User: The target is the carrier domain of polyketide synthase ThaG from Burkholderia thailandensis.

Target sequence: ARIEAVIRDALAQALGVAPDAFELAVPLGEYGADSMLDLHLATRIEETLGVQLSVRELFAHRTLGALRDHVAERI

Starting minibinder: PSPTAQLLPVVQRFADEFMRRYADLSDPDRLDEDRAFPPFAEAYEALPEGTRRLLRGFGMGPEEAFEFWVDYLYGRGARERARRAAAQ

Here is the predicted structure of the unmutated complex.
Amino acid sequence: ARIEAVIRDALAQALGVAPDAFELAVPLGEYGADSMLDLHLATRIEETLGVQLSVRELFAHRTLGALRDHVAERI
Amino acid sequence: PSPTAQLLPVVQRFADEFMRRYADLSDPDRLDEDRAFPPFAEAYEALPEGTRRLLRGFGMGPEEAFEFWVDYLYGRGARERARRAAAQ
């Protein structure tokens, strides 16, 4: 719940849409996300949740659901 | 500020400077990765040591940075085409 909310808020801010617009299984690139957004997400996750993601971890988890589940495993 | 927060402006600046210097290699419609990677890797190795340390801490060696840049280049090209189409 909290992990997903943090990620949704970061995506929403970066893409300029509502946080509830993102479906869990849709690849984030379909919403216009690119590698710079990935770095922005990594920054927000590190600052708010204390999880330091590598670029490989970002490349491996390309949906909101996958990223949420991975961050949850790291906590 | 987190180590990752320090990376964003550094990566943005490096990508933009490379694209400016190597405009002929940085055309998303004509990208030849085999031709672009050697000068990209050379530019990466010319970065300050502290900058390279930050990048490697994120897991971004020259190959990973190149993959990142290629993705950024394609996204930027698509946004530029959309902007031109909207202008007329």

Expert: The structures are computed models, and the binding outcomes are predictions drawn from them, not measurements.

User: Binder Leu8 rests against target Met36 and Leu39, and binder Met60 against target Val55. Does L8Y/M60L cost us anything in binding?

Expert: Yes, predicted binding drops, so the starting design remains the parent sequence. The variant has no reliable placement on the target, leaving the cause unclear.

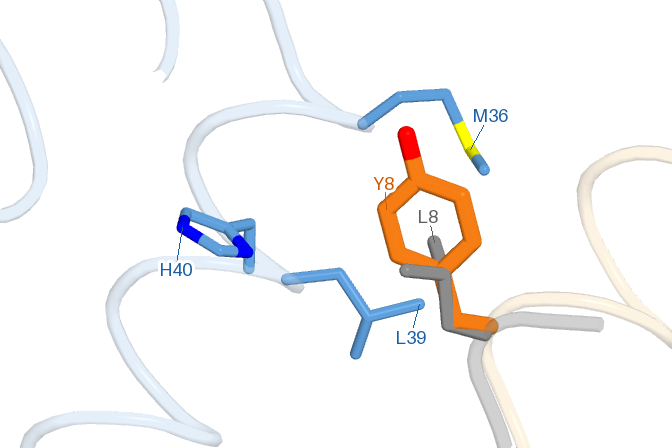
L8Y near target Met36, Leu39 and His40, with the old side chain gray, the new one orange and target residues blue. These views use one predicted model apiece and draw its polar contacts as dashes; the text follows the consensus of the predictions, so the two can differ.

User: Binder Thr4 touches target Ala42 and Thr43 and hydrogen-bonds to Glu46. Does T4Y weaken binding?

Expert: Yes, in this parent sequence it is predicted to. The modelled complex is too uncertain to show why.

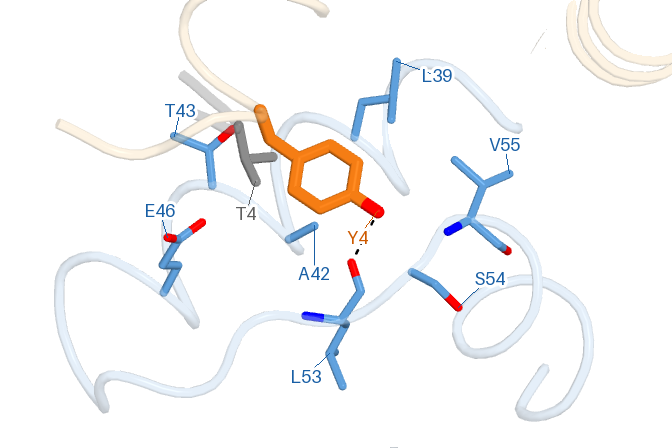
T4Y near target Ala42, Thr43, Glu46 and Leu53.

User: Binder Phe68 lies against target Ser35, Met36 and Leu39; both it and binder Asp71 hydrogen-bond to that serine. True or false: F68R/D71L strengthens binding.

Expert: False; predicted binding gets weaker. No dependable arrangement emerges. Charge on a nonpolar patch or the loss of aspartate's hydrogen bond could be responsible.

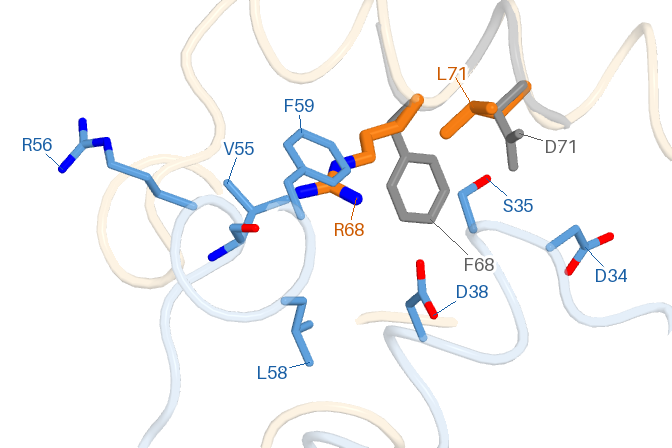
F68R/D71L laid onto the earlier design's pose, near target Asp34, Ser35, Asp38 and Val55.

User: Binder Pro3 grazes target Glu46 and Gln52, while binder Ala78 has no lasting contact. Does P3E/A78R strengthen the binder's hold?

Expert: Yes, greatly in the prediction, and this becomes the parent sequence. Binder Glu3 hydrogen-bonds to target Gln52, and binder Arg78 to the backbone of target Ala33. Binder Asp71 gains a salt bridge with target Arg62, while binder Leu7 loses its packing against target Leu39. Longer polar side chains probably reach partners the old ones cannot, though neither substitution is tested alone.

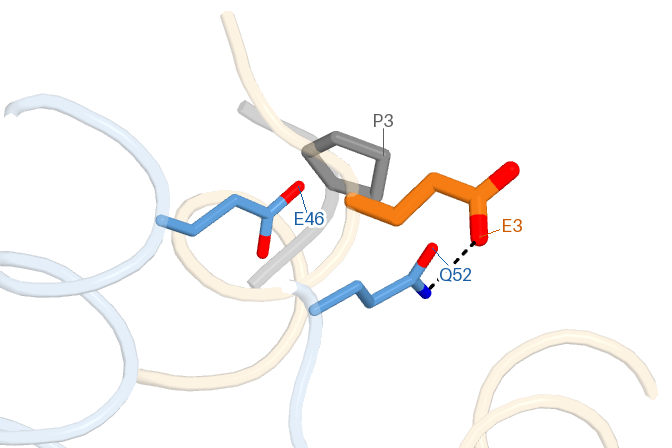
P3E near target Glu46 and Gln52.

User: Binder Phe58 nestles among target Leu39, Leu53, Ser54, Val55 and Leu58, with a backbone hydrogen bond to Val55. Binder Glu64 touches target Val55 and pairs with Arg56. Is the effect of F58W/E64Y on affinity positive, negative, or null?

Expert: Strongly negative, as modelled. Binder Trp58 lacks the backbone bond and the contacts with target Leu53 and Leu58. Binder Tyr64 touches target Arg56 without a salt bridge. The larger indole may fit poorly, and the lost charge may also matter.

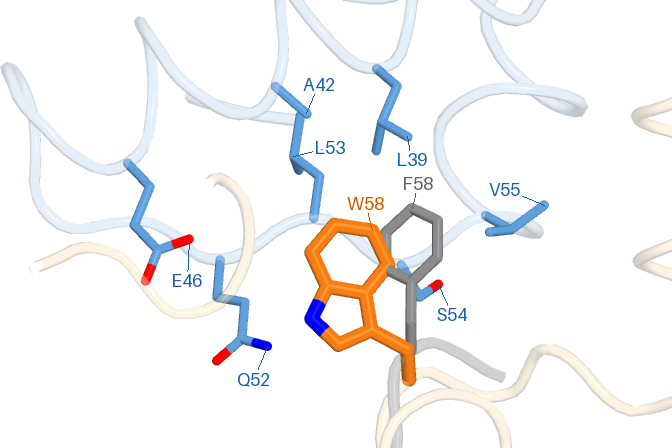
F58W near target Leu39, Leu53, Ser54 and Val55.

User: Binder Ala41, in helix 2, does not engage the target. Would A41R leave the binder binding any differently from the parent sequence?

Expert: Yes, more strongly by prediction, so it is kept. Arginine makes no stable contact either, so the contacts do not explain the gain.

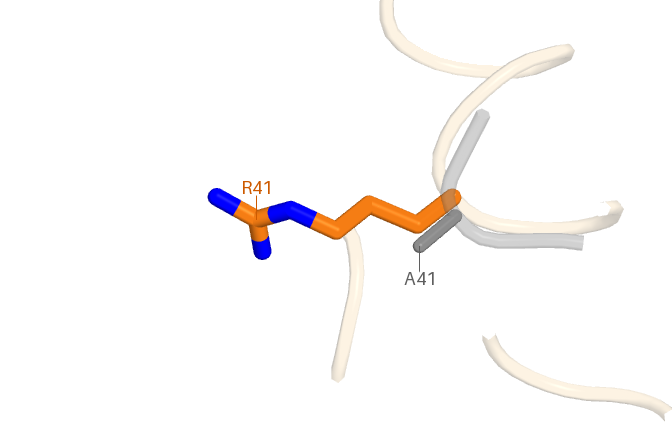
A41R, with no target residue close enough to draw.

User: Binder Ser2 touches target Glu46, and binder Phe58 still fills the patch around target Leu39 and Val55. Does S2A/F58L cost us any binding?

Expert: Yes, much predicted binding is lost. Alanine keeps serine's contact. Binder Leu58 retains the backbone bond but trades the nonpolar patch for target Gln52, and binder Glu64 leaves target Val55. Together with the tryptophan variant, this suggests the site suits phenylalanine's particular shape, although both came with second substitutions.

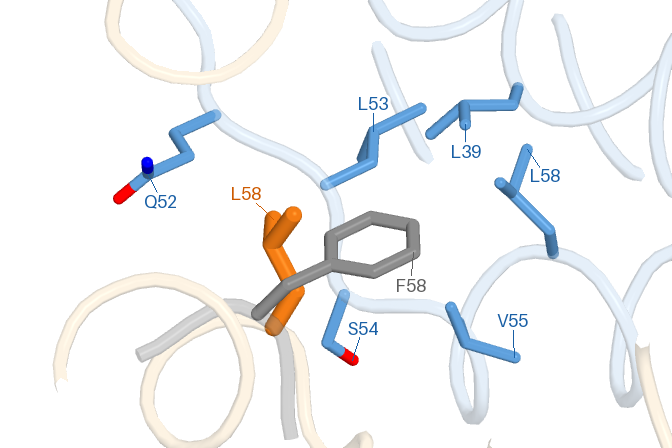
F58L near target Leu39, Gln52, Val55 and Leu58.

User: Binder Leu55 in helix 3 and Gly77 in helix 4 have no regular target partners. Does L55M/G77A weaken binding?

Expert: No, it strengthens computed binding, and both substitutions carry forward. Neither new residue engages the target. Alanine might steady the helix better than flexible glycine, but its contribution is not isolated.

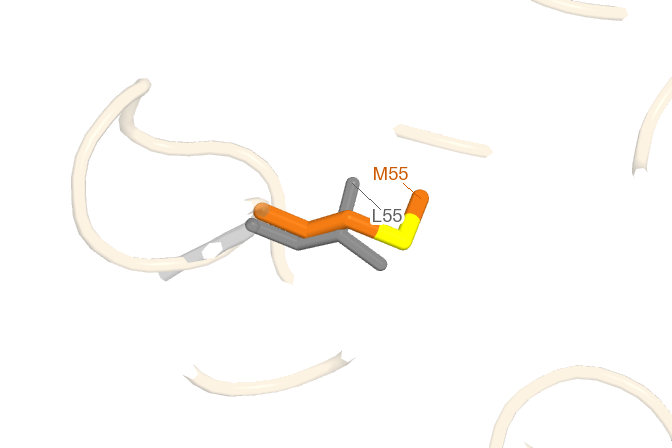
L55M, with no target residue within drawing range.

User: Binder Glu80, in helix 4, has no consistent target contact. True or false: E80R strengthens binding.

Expert: False; modelled binding weakens. The new arginine finds no partner. Binder Leu8 gains contact with target Met36, but binder Arg79 loses its hydrogen bond to the backbone of target Gly32. A third consecutive arginine may unsettle its neighbours.

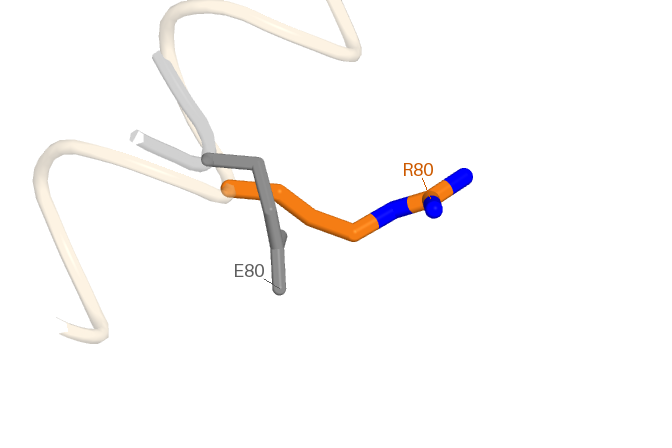
E80R, with no target residue near enough to show.

User: The binder's own Asp34, in helix 2, sits outside the interface. Does D34P strengthen its hold on the target?

Expert: No, predicted binding gets much weaker. Proline adds no contact, and binder Arg79 again loses its bond to target Gly32. Lacking a backbone amide hydrogen, proline may distort the helix.

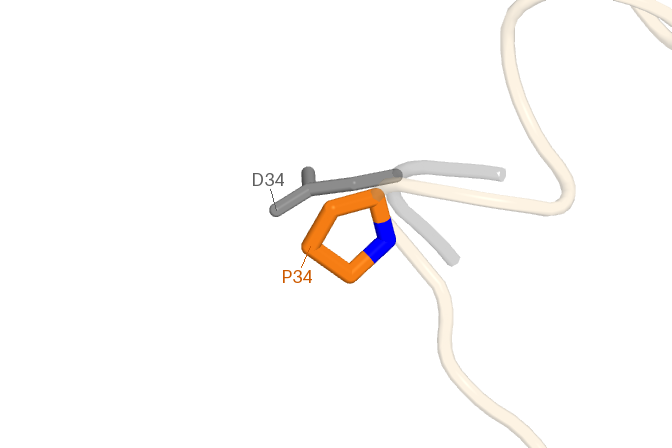
D34P, with no target residue in drawing range.

User: In helix 3, binder Thr51 has no steady partner and Gly57 only brushes target Gln52. Is the effect of T51D/G57R on affinity positive, negative, or null?

Expert: Negative, by prediction. Neither replacement holds a target contact, so the interface offers little explanation.

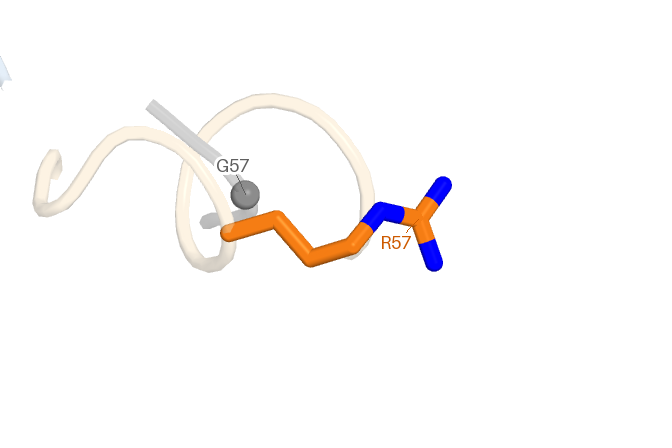
G57R, with no target residue close enough to appear.

User: Binder Tyr72 touches target Met36 and makes a backbone hydrogen bond to Ser35; binder Arg78 bonds to target Ala33. Would Y72N/R78T change binding relative to the parent sequence?

Expert: Yes, it is expected to bind far more weakly, and its position on the target is unresolved. The shorter side chains plausibly give up both aromatic packing and arginine's reach.

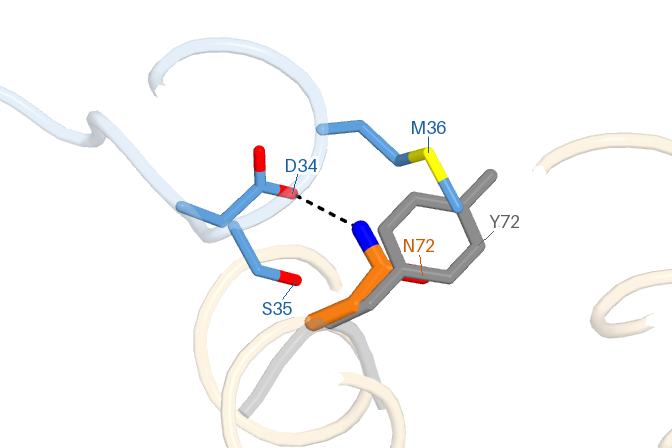
Y72N near target Asp34, Ser35 and Met36.

User: Binder Leu7 skims target Leu39, and binder Glu64 leans on target Val55. Does L7I/E64D cost us anything in binding?

Expert: Yes, the predicted loss is large. Isoleucine's contact stays marginal, and binder Asp64 only grazes target Arg56. Binder Val11 loses target Met36, and binder Phe58 loses target Leu53 and Ser54. A shorter acid or a beta-branched residue in helix 1 may shift the surrounding packing, conservative as both look.

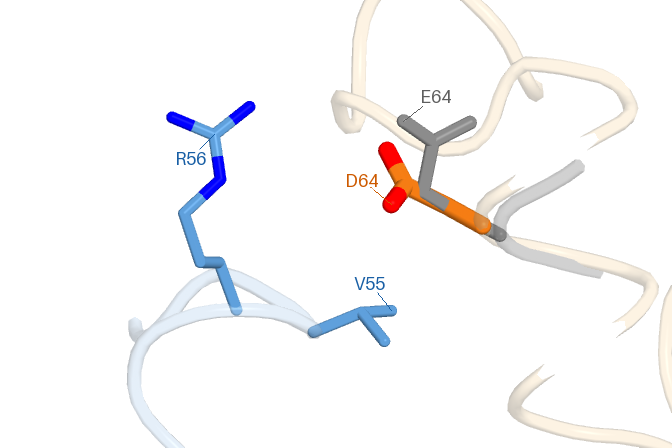
E64D near target Val55 and Arg56.

User: Binder Glu67 rests on target Phe59, and binder Phe68 covers target Ser35, Met36 and Leu39. Does E67V/F68H weaken binding?

Expert: Yes, severely in the prediction, with no trustworthy bound arrangement. Histidine may be too polar for that patch, or valine too short to reach target Phe59.

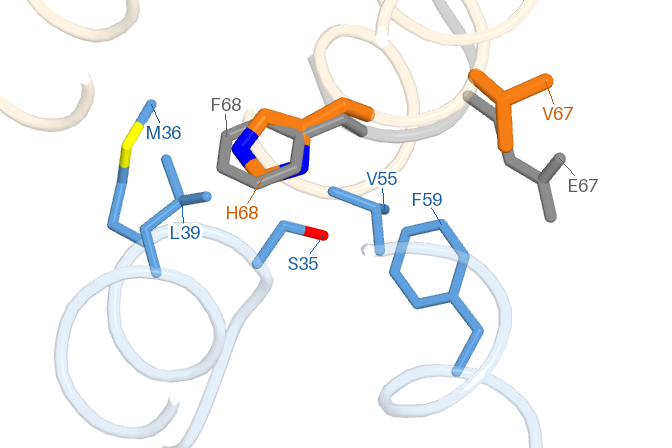
E67V/F68H near target Ser35, Met36, Leu39 and Phe59.

User: Binder Phe68 holds that same patch, while binder Asp71 bonds to the backbone of target Ser35 and pairs with Arg62. True or false: F68N/D71E strengthens binding.

Expert: False; computed binding is far weaker, and the variant cannot be placed reliably. Asparagine removes the nonpolar ring, while glutamate keeps the charge but may be too long for aspartate's bonding geometry.

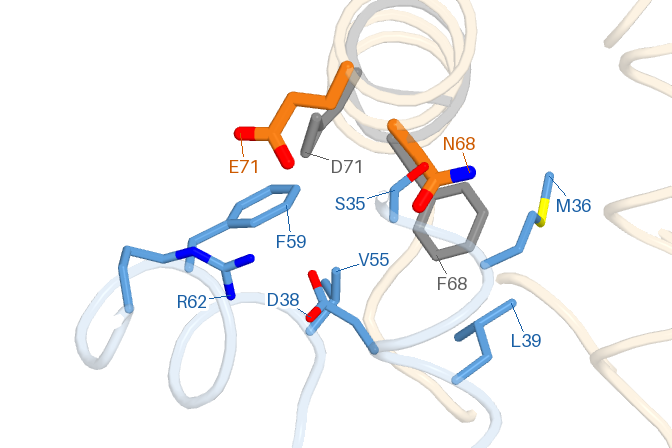
F68N/D71E near target Ser35, Met36, Leu39 and Arg62.

User: Binder Thr4 still meets target Ala42, Thr43 and Glu46, and binder Ala36 in helix 2 has no stable contact. Does T4Y/A36V strengthen the binder's hold?

Expert: Yes, predicted binding improves, making this the parent sequence. Binder Tyr4 spreads across target Ala42, Thr43, Glu46, Gln52 and Leu53, hydrogen-bonding through its backbone to Glu46 and through its side chain to Leu53's backbone. Binder Ser2 gains a hydrogen bond to target Glu46, binder Phe58 loses target Leu53, and binder Val36 stays unengaged.

Tyrosine's reach plausibly helps, yet T4Y alone fares worse in the starting design. Its value may depend on A36V or on the substitutions kept in between.

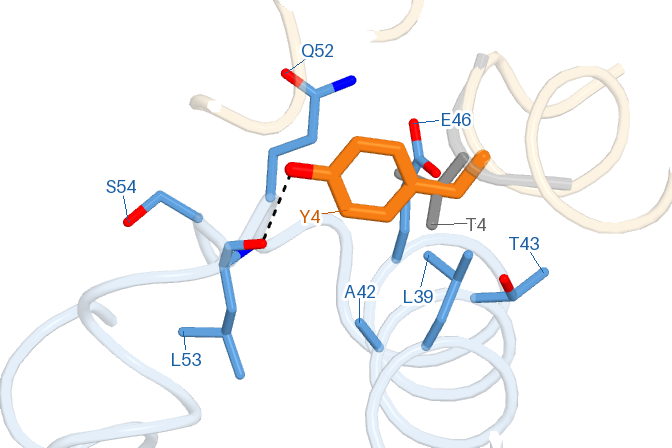
T4Y near target Ala42, Thr43, Glu46, Gln52 and Leu53.

User: Binder Tyr4 now has those contacts, and binder Gln12 touches target Met36. Is the effect of Y4R/Q12H on affinity positive, negative, or null?

Expert: Sharply negative, as predicted. Histidine keeps glutamine's contact. Binder Arg4 forms a salt bridge with target Glu46 and still bonds to Leu53, but packs against Glu46 alone. Binder Ser2 and Glu3 lose their hydrogen bonds. The charge pair probably cannot replace the ring's broad coverage.

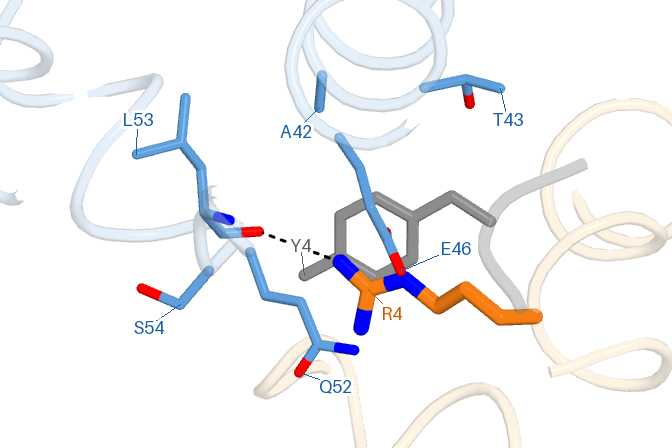
Y4R near target Ala42, Thr43, Glu46 and Leu53.

User: Binder Phe58 contacts target Leu39, Ser54, Val55 and Leu58, and binder Phe68 contacts target Ser35, Met36 and Leu39. Would F58N/F68Q bind any differently from the parent sequence?

Expert: Yes, far more weakly by prediction. This round yields no credible complex, likely because polar amides are poor replacements for rings on a largely nonpolar surface.

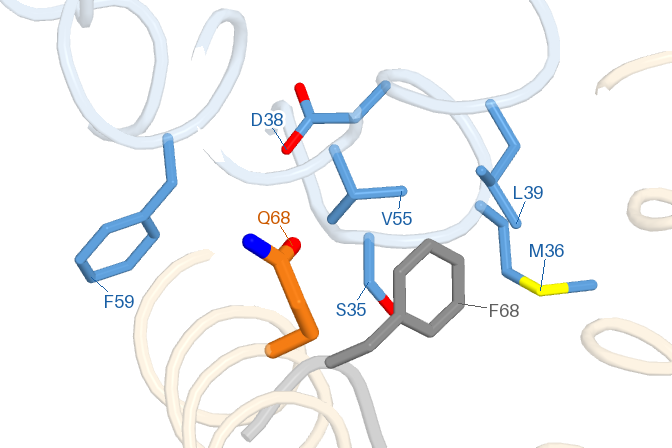
F68Q near target Ser35, Met36, Leu39 and Val55.

User: Binder Ala5 lightly touches target Thr43 and Glu47, and binder Arg76 just reaches target Asp34. Does A5D/R76M cost us any binding?

Expert: Yes, modelled binding falls steeply. Binder Asp5 gains a salt bridge with target Arg44, methionine's contact stays faint, and binder Glu3 loses its bond to target Gln52. A more negative binder may be less welcome near target Asp34 and Glu47, despite the new charge pair.

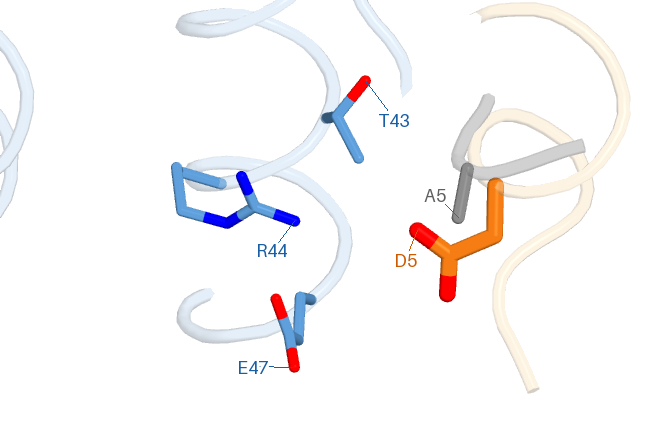
A5D near target Thr43, Arg44 and Glu47.

User: Which design comes out best overall?

Expert: The one carrying P3E/T4Y/A36V/A41R/L55M/G77A/A78R. It is predicted to bind far better than the start, with a confidently modelled interface.

Final sequence: PSEYAQLLPVVQRFADEFMRRYADLSDPDRLDEDRVFPPFREAYEALPEGTRRLMRGFGMGPEEAFEFWVDYLYGRARRERARRAAAQ

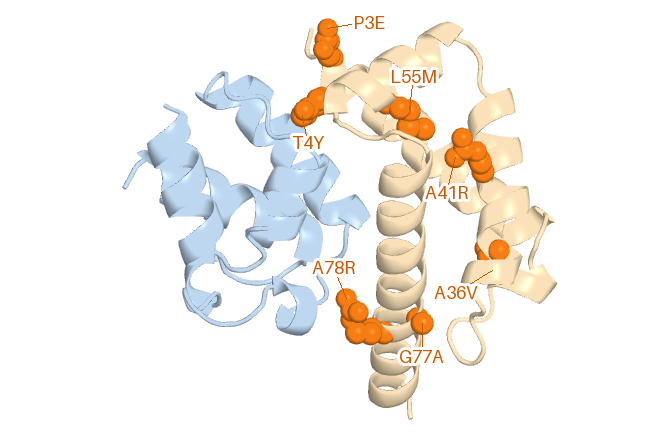
The final complex, with the target pale blue, the binder pale orange and side chains that differ from the start as orange spheres.

User: What does this target want from a binder?

Expert: The predictions favor an aromatic centre: binder Phe58, Phe68 and Tyr72 over target Met36, Leu39, Val55 and Leu58, supported by nonpolar binder Leu8, Val11 and Met60. Binder Tyr4 extends that coverage, though it is favored only alongside the other retained substitutions.

Around the centre, they favor polar side chains of suitable length: binder Glu3 for target Gln52, binder Asp71 for target Ser35 and Arg62, and binder Arg78 and Arg79 for the target loop from Gly32 to Asp34. Binder Glu64 and Glu67 are long enough to lie against target Val55 and Phe59, respectively.

They disfavor resizing the central rings or making them polar, shortening binder Glu64, placing proline at binder position 34, and gaining a salt bridge at the expense of existing packing or hydrogen bonds. Most rounds change two residues together, so preferences at single positions remain inferences.